# Nanobody variants against a HigB family toxin

The target is a bacterial HigB family toxin from a type II toxin-antitoxin system.

Target sequence: MRVISRRSLREFWEKHSTAKNSLLLWYDRITKSSIENFAQLRQLFPSADLVGNFTVFNISGNNYRLITYIDYQAQIIFIRDVLIHADYDKENWKNDEWFNNP

Starting nanobody, numbered sequentially along its chain: QVQLVESGGGVVQPGRSLRLSCAASGFTSSIVFMGWYRQAPGKQRELVASIYFPEDEILYADSVKGRFTISRDNSKNTMYLQMNSLKPEDTAVYYCATYTLRRGVLNSYWGQGTQVTVSS

Computed backbone of the complex, before any changes:
């Protein structure tokens, strides 16, 4: 699948260096996979969660959350945000226009 | 009305080249992504080559790296796929697709497809 974009991940790990290796592992696994649905996604990422139109991944255990929108037909993952746990709990990422109305 | 029209498909021998075109018309929103997909009978649709316009980032599937080149002509609103050193495993229906972004809403559009057959 194609990740849009790797730059979004890099900008986060430049500020949060402990996320770098886990985000790169996630990126490598996603870009080498052809995932057709959420059930297949959960086989690779058992802790992935559907919240509205977003798929949320745990990165470095529960330290970080990766907020994505996935188009399985197009084989594209859009990075919507990357958050520390505290910012995820504020739920401001639910204000993204893509959350309910992609 | 929004339209994507593929052209340039055909039947060729292994080792030959084809150039696919995707003409885009009727878009009122900014195109942020264009890609070439292929689907062989009984197989999942595969993203072959794509451009993410905000970063001018081009990616290829590993199976076509070094053989296929994606390009665009902004003056004609047209995307191309130059397919060199074609192999029988490149046989598929090839589709172009776009994503547009307007006020944070993402929309996708797909062409009808063009057949590429590589056989001796």
């Amino acid at each position: 699948m194609r990740v849009i974009s790797r730059r979004s991940l890099r900008e986060f790990w430049e500020k949060h260096s402990t996320a770098k290796n886990s985000l790169l592992l996630w990126y490598d696994r996603i870009t080498k996979s052809s995932i057709e649905n959420f059930a297949q996604l959960r086989q690779l990422f058992p802790s992935a969660d559907l919240v509205g139109n977003f798929t949320v991944f745990n990165i470095s255990g529960n330290n970080y959350r990766l907020i994505t929108y996935i188009d399985y037909q197009a084989q594209i993952i859009f990075i919507r945000d990357v958050l520390i746990h505290a910012d995820y709990d504020k739920e401001n990422w639910k204000n993204d226009e893509w959350f309910n109305n992609p | 009305q929004v339209q994507l029209v593929e052209s340039g498909g055909g039947v060729v021998q292994p080792g030959r080249s084809l150039r696919l075109s995707c003409a885009a018309s009727g878009f009122t929103s900014s195109i942020v992504f264009m890609g070439w997909y292929r689907q062989a009978p009984g197989k999942q649709r595969e993203l072959v080559a794509s451009i993410y316009f905000p970063e001018d980032e081009i990616l290829y599937a590993d199976s076509v790296k070094g053989r296929f080149t994606i390009s665009r002509d902004n003056s004609k609103n047209t995307m191309y796929l130059q397919m060199n050193s074609l192999k029988p495993e490149d046989t598929a229906v090839y589709y172009c697709a776009t994503y547009t972004l307007r006020r944070g809403v993402l929309n996708s559009y797909w062409g009808q497809g063009t057949q590429v057959t590589v056989s001796s």

The structures and outcomes here are computed rather than measured, so every effect on binding is a prediction.

## 1. S50Q

S50Q, in the nanobody's CDR2, gives a far poorer predicted binder than the starting design. Ser50 sits against the target's Arg2 and hydrogen-bonds to it. With glutamine, the nanobody cannot be placed reliably, so there are no new contacts to inspect. The longer side chain may simply lack room.

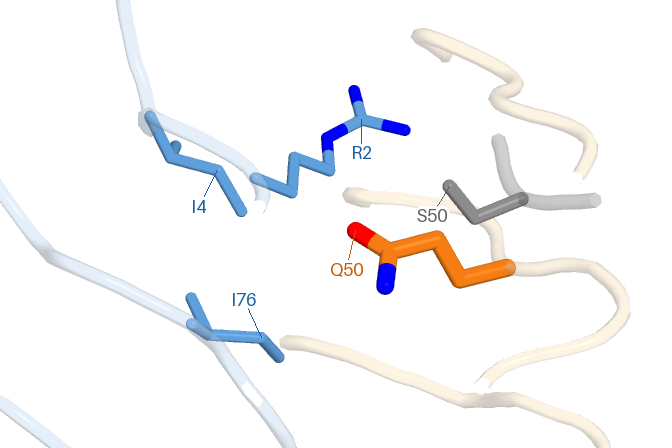
S50Q is shown with the old side chain in gray, the new one in orange, and target residues Arg2, Ile4 and Ile76 in blue. Only one of the repeated predictions is pictured each time, with dashes for its possible hydrogen bonds; a bond that most other predictions lack is treated as absent in the text.

## 2. E55W

The CDR2 change E55W is expected to help, and it is carried forward. Glu55 hydrogen-bonds to the target's Ser5 and rests against Arg7. Tryptophan keeps the Arg7 contact, plausibly offering it a broader surface, while the nanobody's Glu57 takes over the bond to Ser5. Leu59 loses its contact with target Arg2.

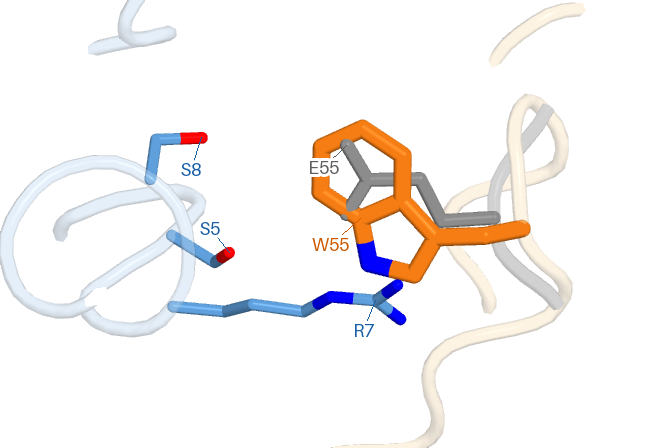
E55W is shown near target Ser5, Arg7 and Ser8, with the old binder superimposed on the new pose.

## 3. S108F

With S108F in CDR3, predicted binding is about the same, so serine stays. Ser108 only grazes the target's Asp71, whereas phenylalanine reaches Ala74. Among several shifts elsewhere, the nanobody's Trp110 loses its own contact with Ala74, so gains and losses may cancel.

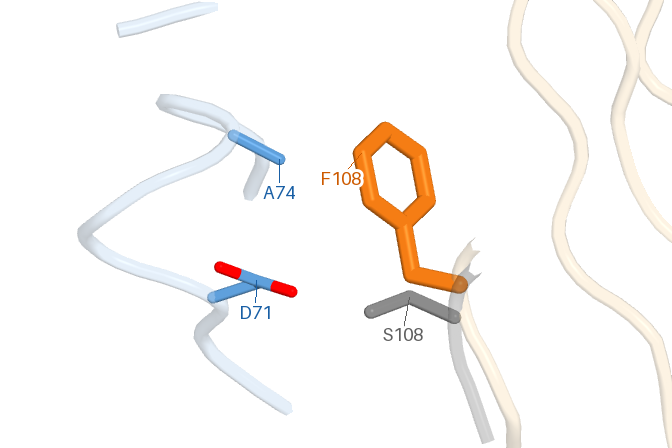
S108F is shown beside target Asp71 and Ala74.

## 4. G104R

The candidate with G104R in CDR3 is a better predicted binder and becomes the best design so far. Gly104 only skims the target loop from Glu97 to Asn100. Arginine hydrogen-bonds to that loop's backbone at Asp96 and Phe99, suggesting that its reach and donor groups secure a loose part of the interface.

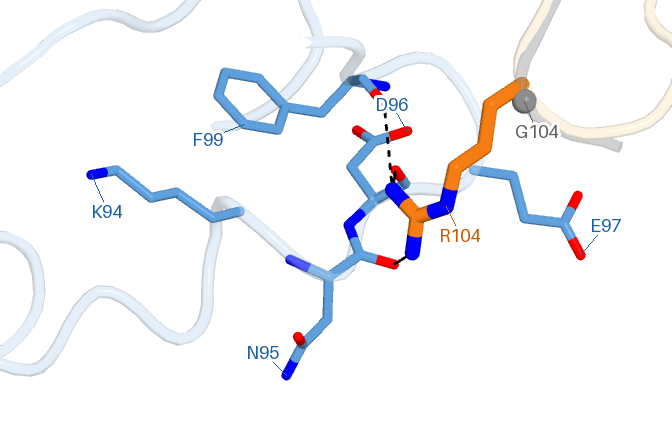
G104R is shown with target residues including Asp96, Glu97 and Phe99.

## 5. F33Y

In CDR1, F33Y is expected to hurt badly and is dropped. Phe33 lies on a hydrophobic patch formed by the target's strand residues Ile4, Ile76 and Phe78. Tyrosine keeps the latter two but loses Ile4, although Leu59 returns to target Arg2. The added hydroxyl is probably hard to accommodate on this nonpolar surface.

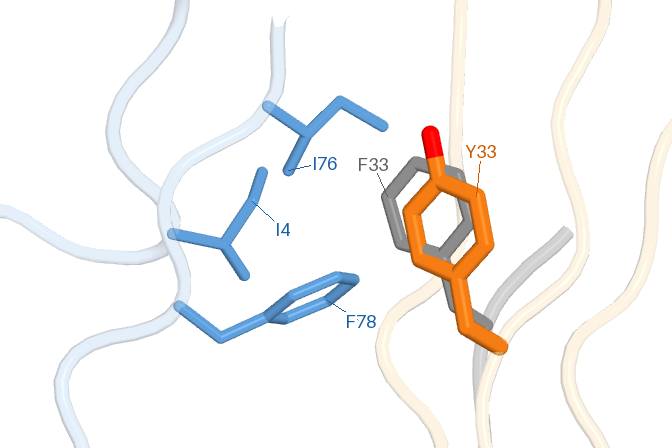
F33Y is shown against target Ile4, Ile76 and Phe78.

## 6. S108V

S108V makes little difference to predicted binding and is not kept. Like serine, valine only brushes the target's Asp71, and its nonpolar side chain has no hydrogen bond to offer a carboxylate.

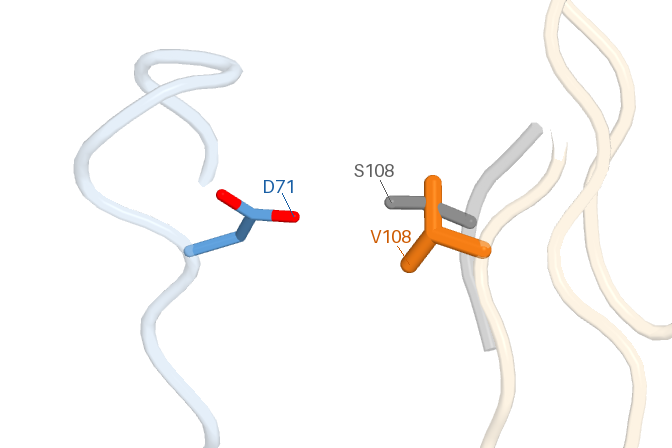
S108V is shown next to target Asp71.

## 7. F33I

F33I yields a much poorer predicted binder, so Phe33 remains. The ring spans the target's Ile4, Ile76 and Phe78, while the isoleucine candidate has no dependable modeled complex. Hydrophobicity alone seems insufficient, perhaps because a smaller, branched side chain cannot cover the same patch.

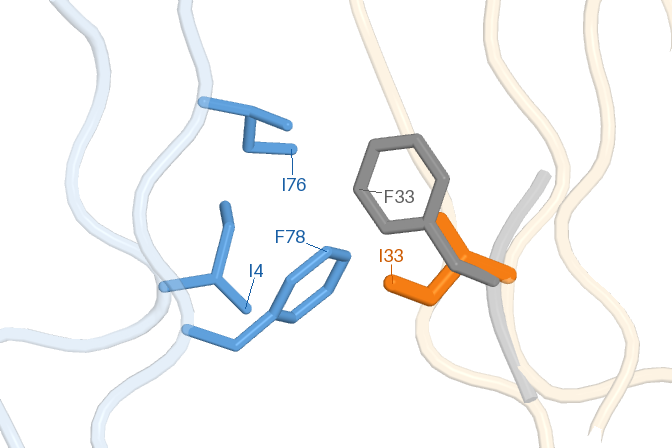
The F33I variant is laid onto the earlier design's pose beside target Ile4, Ile76 and Phe78.

## 8. Y52W

Enlarging a CDR2 aromatic with Y52W is expected to hurt severely, and tyrosine is retained. Tyr52 nestles against the target's Ile4, Phe78 and Trp98 and hydrogen-bonds to Arg80. With tryptophan, the binding geometry is uncertain. The bulkier ring may fit poorly, and it lacks tyrosine's hydroxyl.

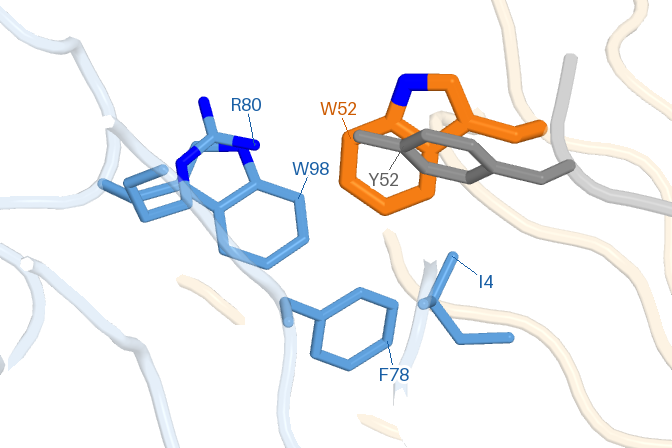
Y52W is shown among target Ile4, Phe78, Arg80 and Trp98.

## 9. R104Q

The R104Q candidate is a poorer predicted binder than the best design so far and is set aside. Arginine's bonds to the target backbone at Asp96 and Phe99 give way to glancing contacts with Glu97, Phe99 and Asn100. Glutamine can donate hydrogen bonds, but apparently does not present its amide suitably here.

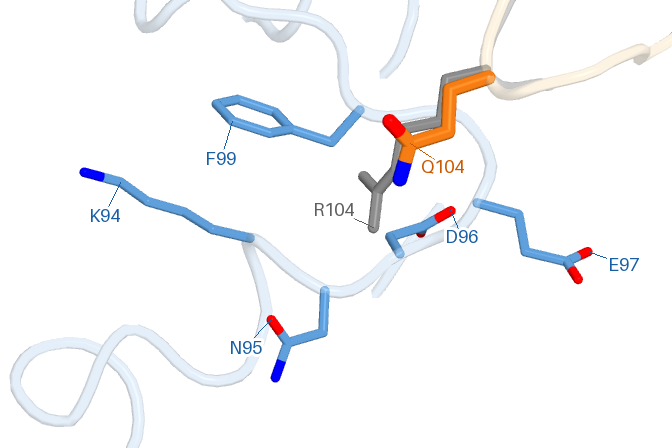
R104Q is shown with target residues including Asp96, Glu97 and Phe99.

## 10. W55D

W55D is expected to hurt, so Trp55 stays. Where tryptophan leans on the target's Arg7, aspartate forms a salt bridge and a backbone hydrogen bond with it, and takes the bond to target Ser5 from Glu57. These attractive-looking contacts do not explain the result. Since both acids trail tryptophan, the cost of stripping water from a carboxylate may outweigh its bonds.

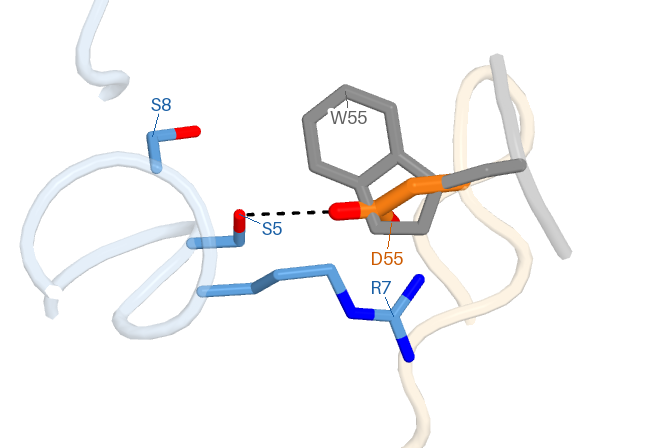
W55D is shown near target Ser5, Arg7 and Ser8.

## 11. S108R

S108R produces a better predicted binder and is adopted. Serine hardly engages the target's Asp71, but arginine forms a salt bridge with it, hydrogen-bonds to Gln73 and contacts Ala74. The nanobody's Tyr99 also gains contact with target Ile76. Arginine likely helps by giving Asp71 a polar partner, which neither phenylalanine nor valine can do.

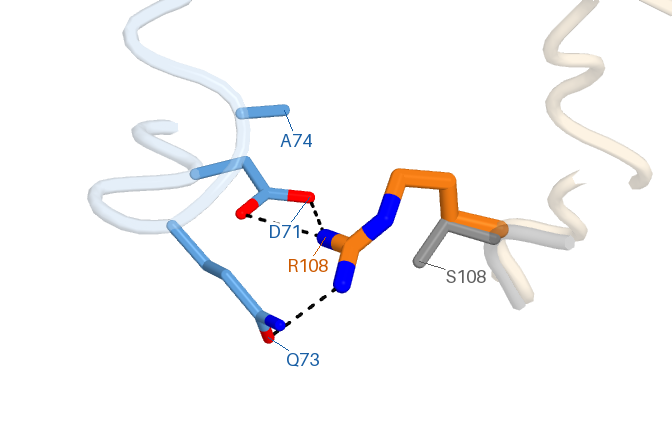
S108R is shown with target Asp71, Gln73 and Ala74.

## 12. F33I

On the design now carrying Arg108, F33I is again expected to hurt greatly and is discarded. Removing the ring that covers target Ile4, Ile76 and Phe78 once more leaves no trustworthy pose. The new salt bridge does not appear to compensate.

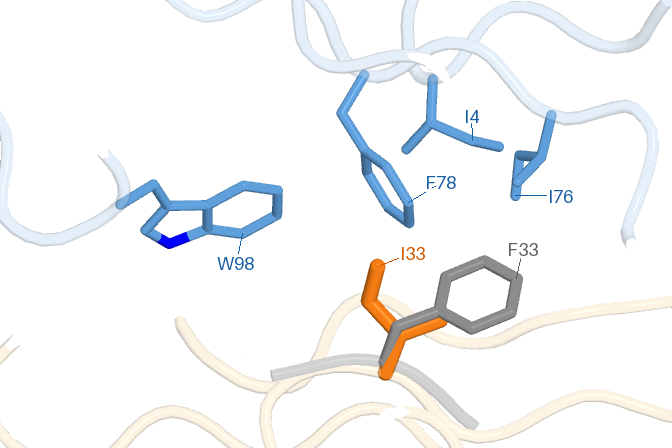
The F33I variant is overlaid on the earlier design's pose with target Ile4, Ile76, Phe78 and Trp98.

## 13. Y99I

Y99I, in CDR3, is expected to help and joins the best design so far. Tyr99 hydrogen-bonds to the target's Asp71 and lies against it, Ile76 and Phe78. Isoleucine keeps only the packing with Asp71 and Phe78. Elsewhere, Arg104 gains contact with target Asn100, and Leu47 loses a backbone hydrogen bond to target Arg2. The contacts offer no clear reason for the improvement, though the tyrosine's hydrogen bond seems dispensable with Arg108 present.

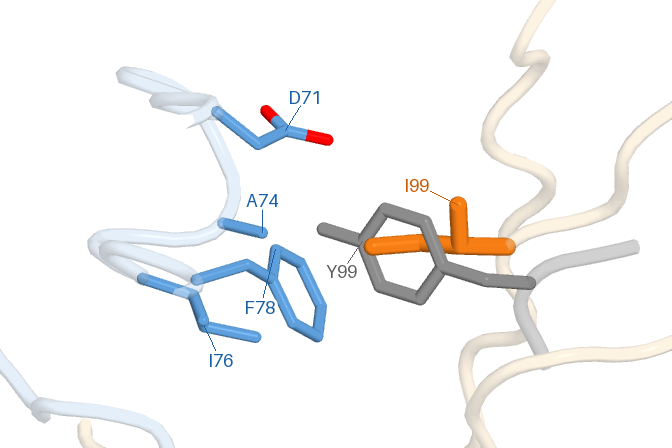
Y99I is shown beside target Asp71, Ala74, Ile76 and Phe78.

## 14. R104H

Predicted binding holds roughly steady with R104H, and Arg104 is retained. Histidine hydrogen-bonds to the target backbone at Glu97 and Phe99, rather than Asp96 and Phe99, and rests against Glu97 and Asn100. Because histidine is usually neutral, bonding to this backbone may matter more than charge, which also fits the poorer showing of glycine and glutamine.

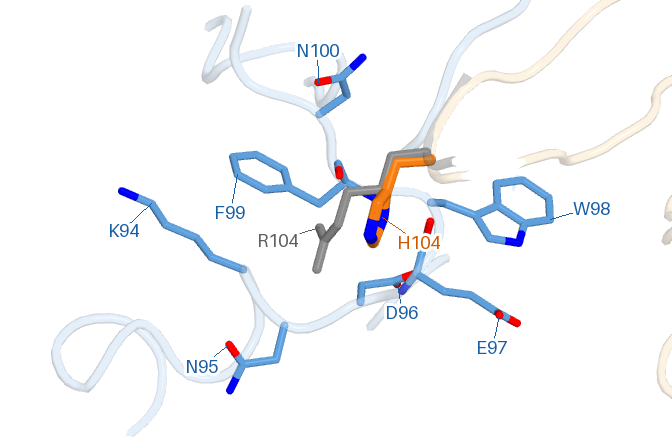
R104H is shown along target residues Lys94 through Asn100.

## 15. Y52F

Y52F makes a far poorer predicted binder and is rejected. Phenylalanine could in principle preserve tyrosine's packing against target Ile4, Phe78 and Trp98, yet no reliable complex emerges. Only the hydroxyl is removed, which points to the hydrogen bond with target Arg80 and agrees with the tryptophan result.

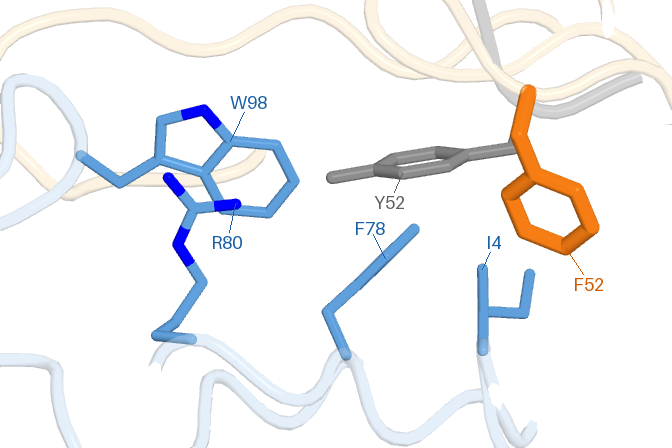
The Y52F variant is placed on the earlier design's pose among target Ile4, Phe78, Arg80 and Trp98.

## 16. R108T

R108T is expected to be about neutral, so Arg108 stays. Threonine replaces the salt bridge to target Asp71 with a hydrogen bond and gives up Gln73, while the nanobody's Trp110 settles against target Gln73 and Ala74. An uncharged partner for Asp71 may therefore suffice, at least with this added packing.

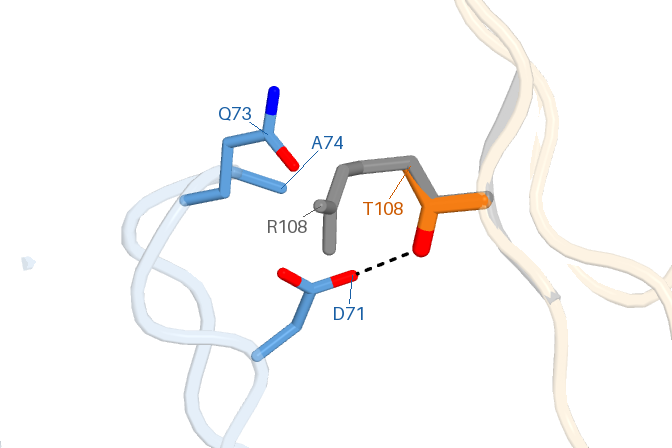
R108T is shown with target Asp71, Gln73 and Ala74.

## The best design overall

Candidate 13, combining E55W, Y99I, G104R and S108R, is a far better predicted binder than the start, and its interface is modeled with confidence.

Final sequence: QVQLVESGGGVVQPGRSLRLSCAASGFTSSIVFMGWYRQAPGKQRELVASIYFPWDEILYADSVKGRFTISRDNSKNTMYLQMNSLKPEDTAVYYCATITLRRRVLNRYWGQGTQVTVSS

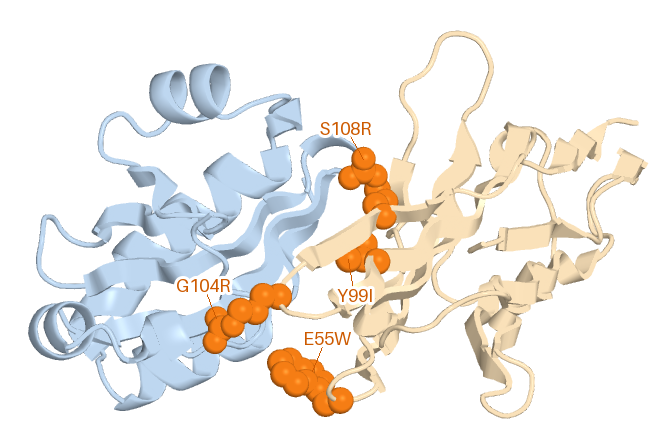
The whole final complex is shown with the target in pale blue, the nanobody in pale orange, and side chains that differ from the start as orange spheres.

## What this target wants from a binder

The predictions favor an aromatic core on the target's strands: Phe33 over target Ile4, Ile76 and Phe78, and Tyr52 against Ile4, Phe78 and Trp98 with a hydrogen bond to Arg80.

Around that core, they favor tryptophan at nanobody position 55, against target Arg7, and isoleucine over tyrosine at 99. Position 104 does best with a side chain that bonds to the target's loop backbone, as arginine and histidine do. Position 108 benefits from one that bonds to target Asp71, as arginine and threonine do, whereas the nonpolar options tried add nothing.

The predictions argue against acids at 55 and glycine or glutamine at 104, and most strongly against glutamine in place of the small Ser50 or even conservative replacements of Phe33 and Tyr52.